# Recognition of a DUF1643 protein by a designed minibinder

Target, a DUF1643 domain-containing protein from Bacillales: MVDYVYAEQLKKEFKVVSSFYNQKVKGKLFQCRNHAYVIRKGNRLNHEVNATLILMNPGTSAPARKEAFVPTLIRELPICIPYIEAKPDPTQYQVMRLMKVKGWNRVSILNLSDLCAGNTEDFKKLIQAAEACGFHFHSIFTPEREKELQSQLSTANGPILLAWGTNEILETLAEQALEKLPSDRITGIQSTNKPFYYHINPILKQKQIELLTKIQEIV

Starting minibinder, 94 residues: GWEYDDDYFDVLKMYMKVDDILDDVVEELKEALKELGGKPDSKKFQKFAEKNFKKNMKKITKIAKKKGYKARVTRLAKQEFKDEFESILKNLAQ

Modelled complex:
Amino acid sequence: MVDYVYAEQLKKEFKVVSSFYNQKVKGKLFQCRNHAYVIRKGNRLNHEVNATLILMNPGTSAPARKEAFVPTLIRELPICIPYIEAKPDPTQYQVMRLMKVKGWNRVSILNLSDLCAGNTEDFKKLIQAAEACGFHFHSIFTPEREKELQSQLSTANGPILLAWGTNEILETLAEQALEKLPSDRITGIQSTNKPFYYHINPILKQKQIELLTKIQEIV
Amino acid sequence: GWEYDDDYFDVLKMYMKVDDILDDVVEELKEALKELGGKPDSKKFQKFAEKNFKKNMKKITKIAKKKGYKARVTRLAKQEFKDEFESILKNLAQ
Repeated sequence: MVDYVYAEQLKKEFKVVSSFYNQKVKGKLFQCRNHAYVIRKGNRLNHEVNATLILMNPGTSAPARKEAFVPTLIRELPICIPYIEAKPDPTQYQVMRLMKVKGWNRVSILNLSDLCAGNTEDFKKLIQAAEACGFHFHSIFTPEREKELQSQLSTANGPILLAWGTNEILETLAEQALEKLPSDRITGIQSTNKPFYYHINPILKQKQIELLTKIQEIV
Repeated sequence: GWEYDDDYFDVLKMYMKVDDILDDVVEELKEALKELGGKPDSKKFQKFAEKNFKKNMKKITKIAKKKGYKARVTRLAKQEFKDEFESILKNLAQ
């Protein structure tokens, strides 16, 4: 049984940095995040990436500063996007709790899609809009982004935890990701409804603790 | 299992609002503690903390009502705030 660590303590120990960008295609603008790191604070810490999580899409975590620069790309691959400090969201607090349990110092977060949305219905609409205007490469798992994906995966030797959820709209994205990911490194709590894996942040704290206990054994 | 319920995303959005409120609470409690001599068990500080808690519980209710969220979402947001607020006070006492 792991003790629950509250967000105020987590904020003292960890920070989140993310690479945010906007993608402009055929006059439409899409807010995106291609990568995030959750990092234990400290100058002497090893920069090794201990694990990678694959989630559905970027949630509500935003740049920590209102004036932060977010570049706009025009039908371009997101190459060399600067990392800036981000305000953690509830899912990222749960990642920090897992990191405390495992003694991890740095975790990489990737998503099935770069499209920022606060819920599944908005995300579904954004996917449709992006595909319709030719922004099909919103997923790091598309062929166009193979070099970026391999660069991200090669920086970590640890497990790849799949936790993108069980919503059926994800089927194509999830199958695409499974095609590209190294099968010997993937883990997660798989749903009976393939190809889905349960999200790491259920609503109830008791369930969050139970999930951490289970996940620490498989990562 | 670990399934999401109907209110999941509304709860997450309210948890983000609660987190923003808690950032302000941390600053306000630290400033009050400093101004009142650094004694977290003092009567004046405890009264300030109680007033701060009640004010923000009302604020959370107003935010959720304005968004049209179900009563369950409001209850969960208020419980999250309560739990974190109590943890903040415990940490300030150390």

The site combines several kinds of surface. Target Y198, E210 and L211 receive the binder's N-terminal loop. Binder helix 1 runs past target I203 and P90 toward the lysines K11 and K87, while binder helix 3 meets the target's Y6, A7 and E8. All structures and binding outcomes here are predictions, with no measurements behind them. Each mutant is made from the running best, initially the starting design, and compared with it.

1. I88P changes a residue in binder helix 3 that rests against target E8. Following this swap, the binder is predicted to hold the target far less tightly, and the starting design stays. The proline only grazes E8. Proline also lacks the backbone NH needed for helical hydrogen bonding, so distortion of the helix may matter more than the lost contact.

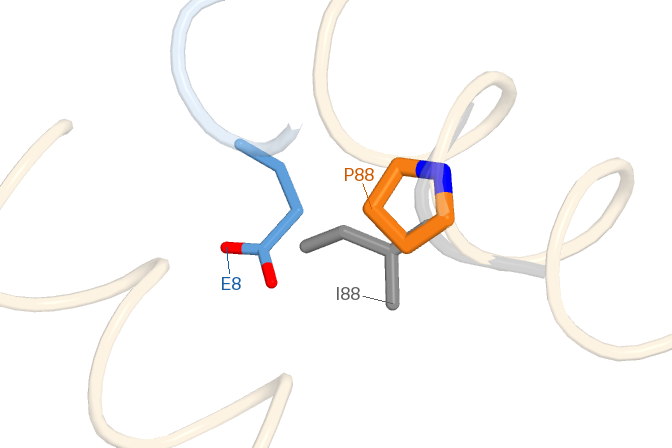
I88P beside target E8, with the old side chain gray, the new one orange and target residues blue, as in all the close-ups. The close-ups each come from a single predicted structure, whose polar contacts are dashed; the text counts only contacts that most of the models share.

2. W2F/K13I alters the binder's N-terminal loop, where W2 lies against target Y198, K207, E210 and L211, and helix 1, where K13 brushes target G118 and N119. The pair renders the binder stickier in the model and becomes the running best. F2 keeps Y198, E210 and L211 and trades K207 for K214. I13 finds no lasting partner, while binder Y15 gains contact with target I203. The smaller ring may seat better, but neither swap can be credited alone.

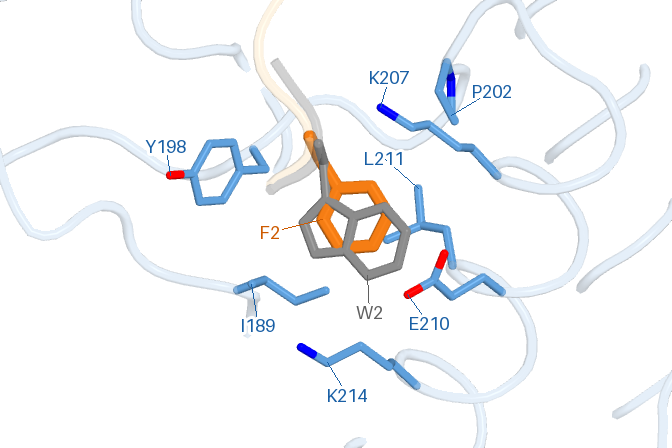
W2F among target residues including Y198, K207, E210, L211 and K214.

3. E3I replaces a binder loop glutamate that leans on target Y198. In silico, the swap should lower affinity, and it is dropped. I3 makes no persistent contact with the target. An exposed loop position plausibly suits a long polar side chain better than a branched hydrophobic one.

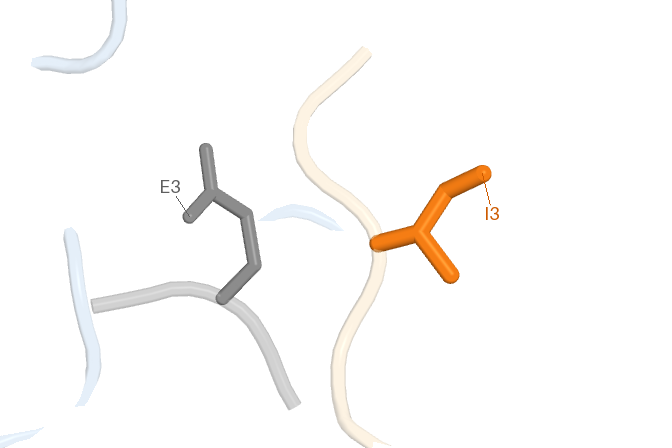
E3I, with the old binder laid onto the new pose and no target residue near enough to draw.

4. D23A/R72K changes binder D23, which forms salt bridges from helix 1 to target K11 and K87, and binder R72, which skims target L204 from helix 3. Checked in silico, this looks like a major downgrade and is discarded. The mutant has no reliably modelled placement on the target. Removing a carboxylate from beside the lysines is the likelier cause, since R72K keeps its charge, though the swaps are not separated.

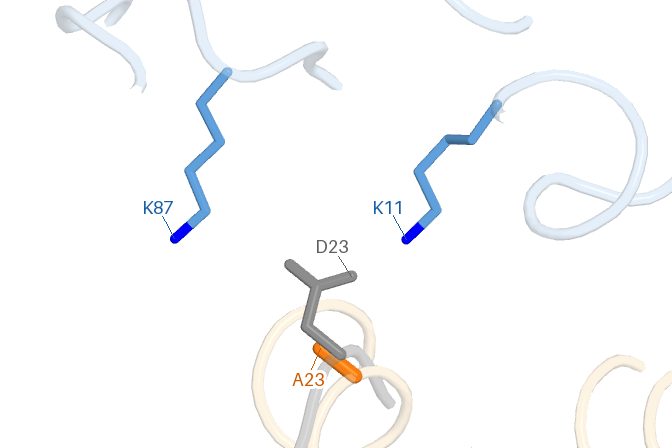
D23A with target K11 and K87.

5. D19A shortens a residue in binder helix 1 that pairs with target K11 and K87 and both packs against and hydrogen-bonds to target Y93. With it in place, the binder is predicted to fall far short of the running best, which stands. Again the model cannot settle on a bound arrangement. This swap comes alone, so it marks D19 as a likely anchor: a methyl group offers neither the charge nor the hydrogen bond acceptor that this patch seems to need.

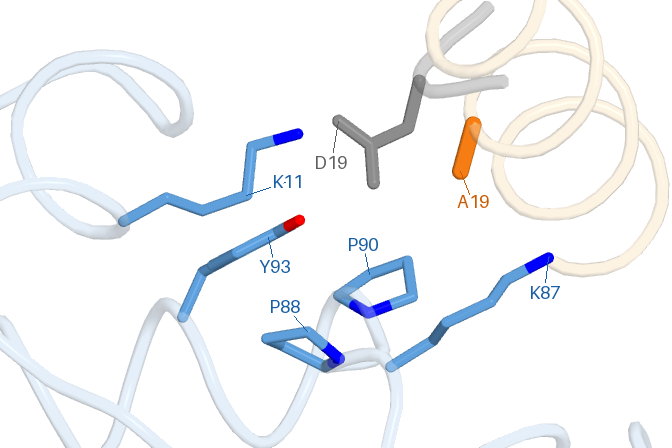
D19A with target K11, K87, P88, P90 and Y93.

6. F9M/I88V changes binder F9, which lies on target N119 and T120 from helix 1, and binder I88, the neighbor of target E8. Against the target, the pair makes for a worse predicted binder and is not kept. M9 retains only N119, and V88 hardly reaches E8. Binder Y4 gains target Y198 and P202, but binder F2 loses Y198 and binder L12 loses target P90. Thinner packing across the interface may explain the decline.

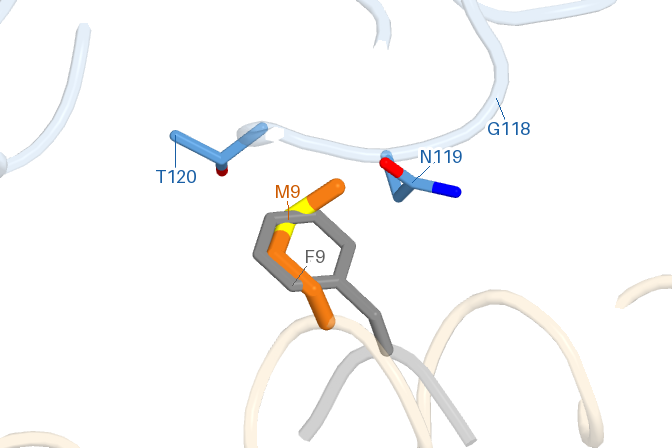
F9M with target G118, N119 and T120.

7. E3D/D19Q shortens the binder glutamate on target Y198 and puts an amide in place of the carboxylate facing target K11, K87 and Y93. Following these swaps, the binder is expected to bind less tightly, and both are dropped. D3 only brushes target T166 and Y198. Q19 still rests on Y93 but makes no salt bridge or hydrogen bond. Taken with D19A, this suggests that position 19 needs negative charge, although E3D may share the blame.

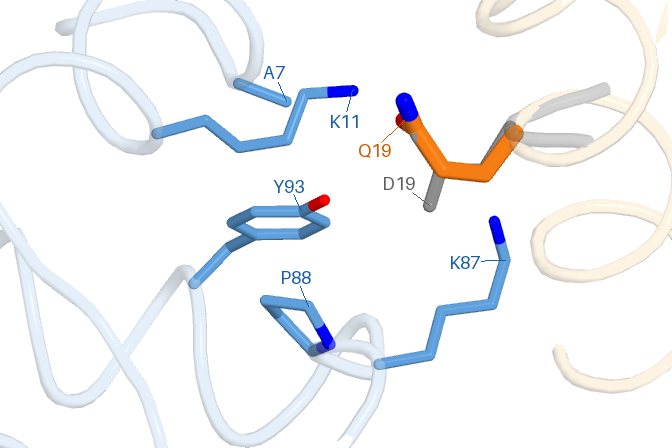
D19Q with target A7, K11, K87, P88 and Y93.

8. Y4H/L12D replaces binder Y4, a loop residue against target H199, and binder L12, which covers target P90 from helix 1. The swaps render the modelled binder less sticky, so the running best holds. H4 just grazes target T166, D12 scarcely meets P90, and binder E3 and Y15 lose their packing. A carboxylate is costly to strip of water and gains little from a proline ring, making L12D a plausible culprit.

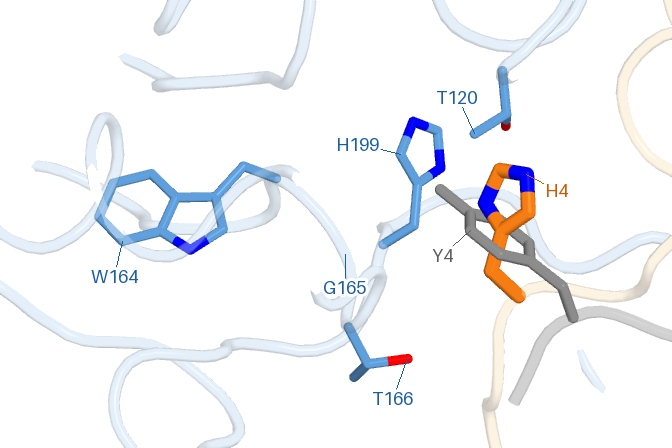
Y4H with target T120, W164, G165, T166 and H199.

9. F2M/E84I changes the binder ring lying on target Y198, E210, L211 and K214, together with binder E84, which packs on target Y6 and A7 and hydrogen-bonds to the A7 backbone. In silico, the pair should sharply lower affinity, and it is set aside. No dependable bound structure emerges. The swaps remove an aromatic face and a polar contact in separate parts of the site, and either loss could be responsible.

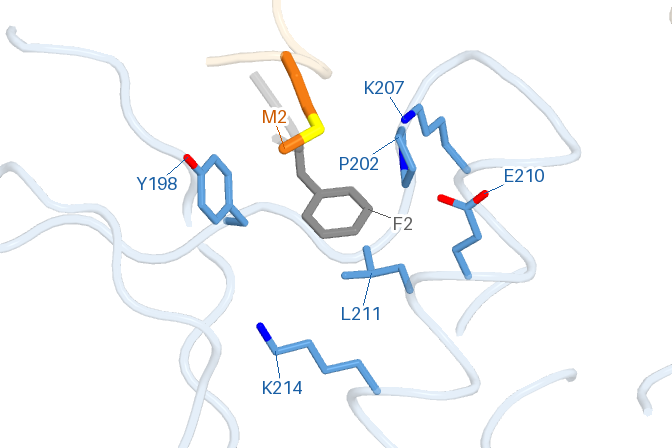
F2M with target Y198, P202, K207, E210, L211 and K214.

10. G1D/E3D/M16F changes binder G1, which skims target K207, binder E3 on target Y198, and binder M16 on target P90. Checked in silico, the combination looks like a large downgrade and is not carried forward. D1 makes only glancing contacts, D3 moves to target I203, and F16 lies on target T60 and P90, while binder L12 loses P90. The rigid ring may crowd out its neighbor, but other contacts are gained, and the contacts do not explain so large a drop.

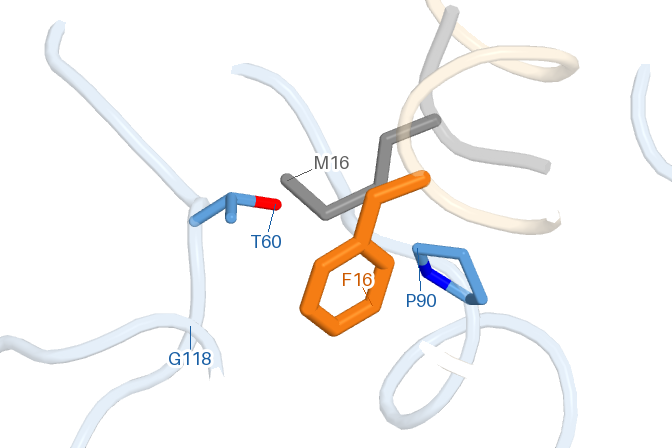
M16F with target T60, P90 and G118.

11. L12M changes only the leucine in binder helix 1 that covers target P90. With methionine in place, the binder is predicted to outbind the running best and replaces it. M12 touches both P90 and target I203. Binder L76 also gains I203 and binder Y8 gains target P202, although binder Y15 loses I203. A longer, flexible, nonpolar chain seems able to span hydrophobic surfaces that leucine does not join, consistent with the poor showing of the mutant carrying aspartate here.

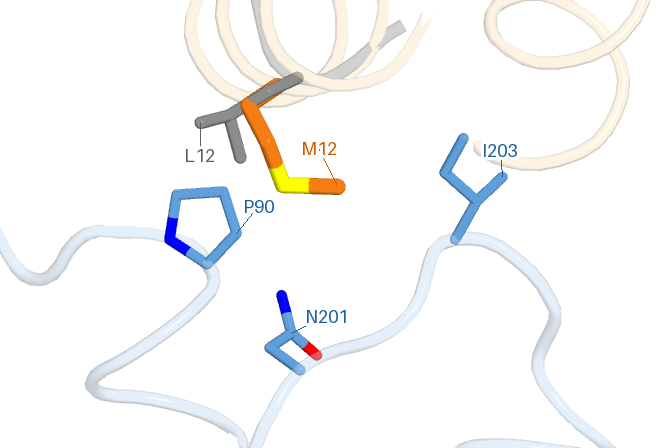
L12M with target P90, N201 and I203.

12. F2L/D7E/D23I changes binder F2 on the target's Y198 and L211 patch, binder D7, which has no stable partner, and binder D23, now paired with target K11. Against the target, these make for a weaker binder in the model and are dropped. L2 shifts to target Y198 and P202, with a backbone hydrogen bond to H199, leaving E210, L211 and K214. E7 remains unengaged, and I23 barely reaches K11. Losing the ring or the salt bridge could each account for the result.

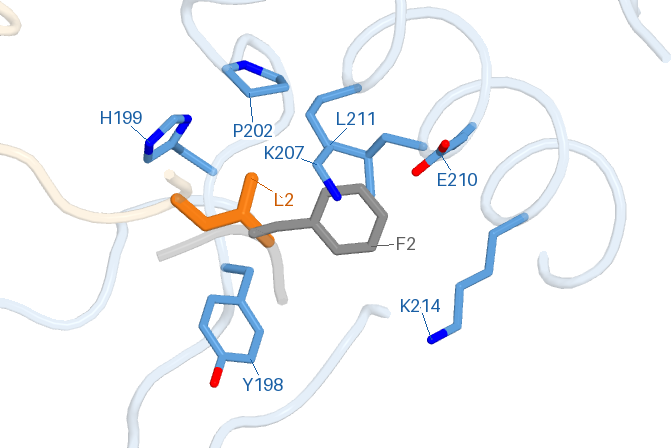
F2L with target residues including Y198, H199, P202, E210, L211 and K214.

13. Y8Q/F9I replaces adjacent aromatics in binder helix 1. Y8 hydrogen-bonds to the backbone of target N201 and packs on P202 and I203, while F9 contacts target M56, G118, N119 and T120. Following these swaps, predicted binding is much weaker, and the running best stays. Q8 keeps only I203, and I9 keeps N119 and T120. Binder M12 and L76 lose their hold on the target, suggesting that the packing around I203 depends on one or both of the replaced residues.

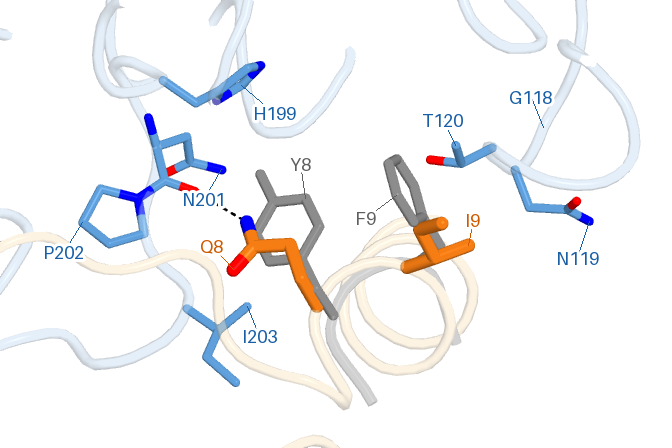
Y8Q and F9I with target residues including G118, N119, T120, N201, P202 and I203.

14. F9G/M16Q removes the binder side chain on target M56 and the G118 to T120 stretch, and changes the binder methionine on target P90. The pair renders the binder stickier by prediction and becomes the running best. G9 makes only faint contact, but Q16 hydrogen-bonds to target T60 and the P88 backbone and packs on T60 and D89. Binder Y8 adds a hydrogen bond to target H199, and binder D5 meets target I203. Glutamine may suit this polar rim, though its share is not isolated. F9 proves dispensable here, which points toward Y8Q as the main fault in the previous mutant.

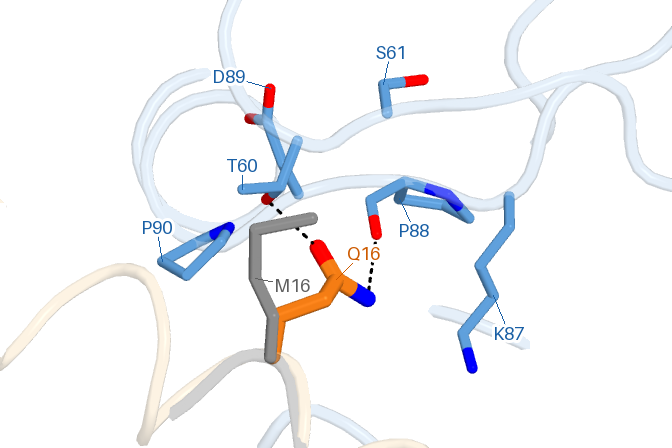
M16Q with target T60, S61, K87, P88, D89 and P90.

15. Y4E/E84R/S87Y changes binder Y4, now only brushing target T166 and N167, and the helix 3 residues E84 and S87. Both of these lie on target Y6, and E84 also engages target A7. In silico, the swaps should raise affinity, and all are carried forward. E4 stays peripheral. R84 gives up A7 but keeps Y6 and forms a salt bridge with target E8, despite approaching the like charge of target K11. Y87 covers Y6 and E8 and hydrogen-bonds to target Q9, while binder D83 gains a hydrogen bond to Y6. A closer fit of helix 3 probably explains the gain, though no swap is tested alone.

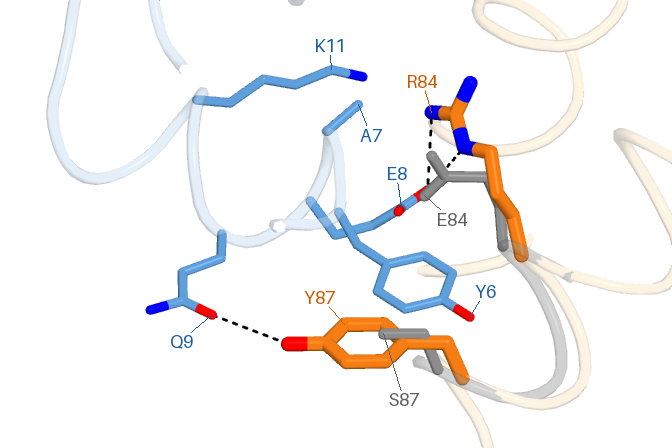
E84R and S87Y with target Y6, A7, E8, Q9 and K11.

16. D5F replaces a binder loop aspartate resting on target I203. Checked in silico, it looks like a wash, and the running best is retained. F5 scarcely touches I203, while binder E4 picks up target G165. A hydrophobic ring near a hydrophobic partner apparently adds little unless the backbone presents it for packing.

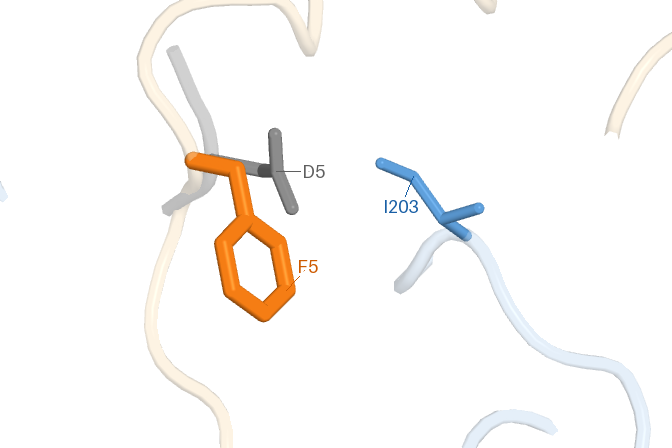
D5F beside target I203.

The best design overall is mutant 15, which carries W2F/Y4E/F9G/L12M/K13I/M16Q/E84R/S87Y. It is predicted to bind far better than the starting design, with a confidently modelled interface.

Final sequence: GFEEDDDYGDVMIMYQKVDDILDDVVEELKEALKELGGKPDSKKFQKFAEKNFKKNMKKITKIAKKKGYKARVTRLAKQEFKDRFEYILKNLAQ

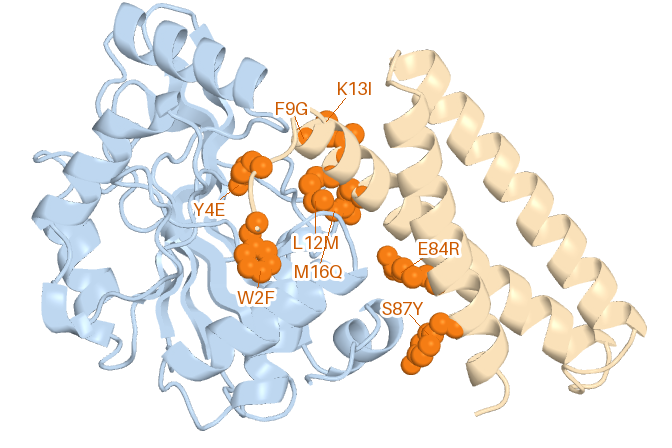
The final complex, with the target pale blue, the binder pale orange and the side chains that differ from the start as orange spheres.

The predictions favor acidic residues along binder helix 1 facing target K11 and K87. D19, which also bonds to target Y93, has the clearest support, with D23 and the unvaried D20 alongside it. They also favor a nonpolar cluster on target P90 and I203, where binder M12 is joined by V11, Y15 and L76, and where binder Y8 adds hydrogen bonds to target H199 and N201.

Evidence from combined swaps favors phenylalanine at binder position 2 against target Y198 and L211, glutamine at 16 beside target D89, and arginine at 84 with tyrosine at 87 over target Y6, E8 and Q9. Binder positions 4, 5 and 9 appear more permissive. The predictions argue against proline at 88, isoleucine at 3 and loss of the charge at 19. Less directly, they disfavor neutralizing position 23, placing a charge at 12, or giving up the rings at 2 and 8.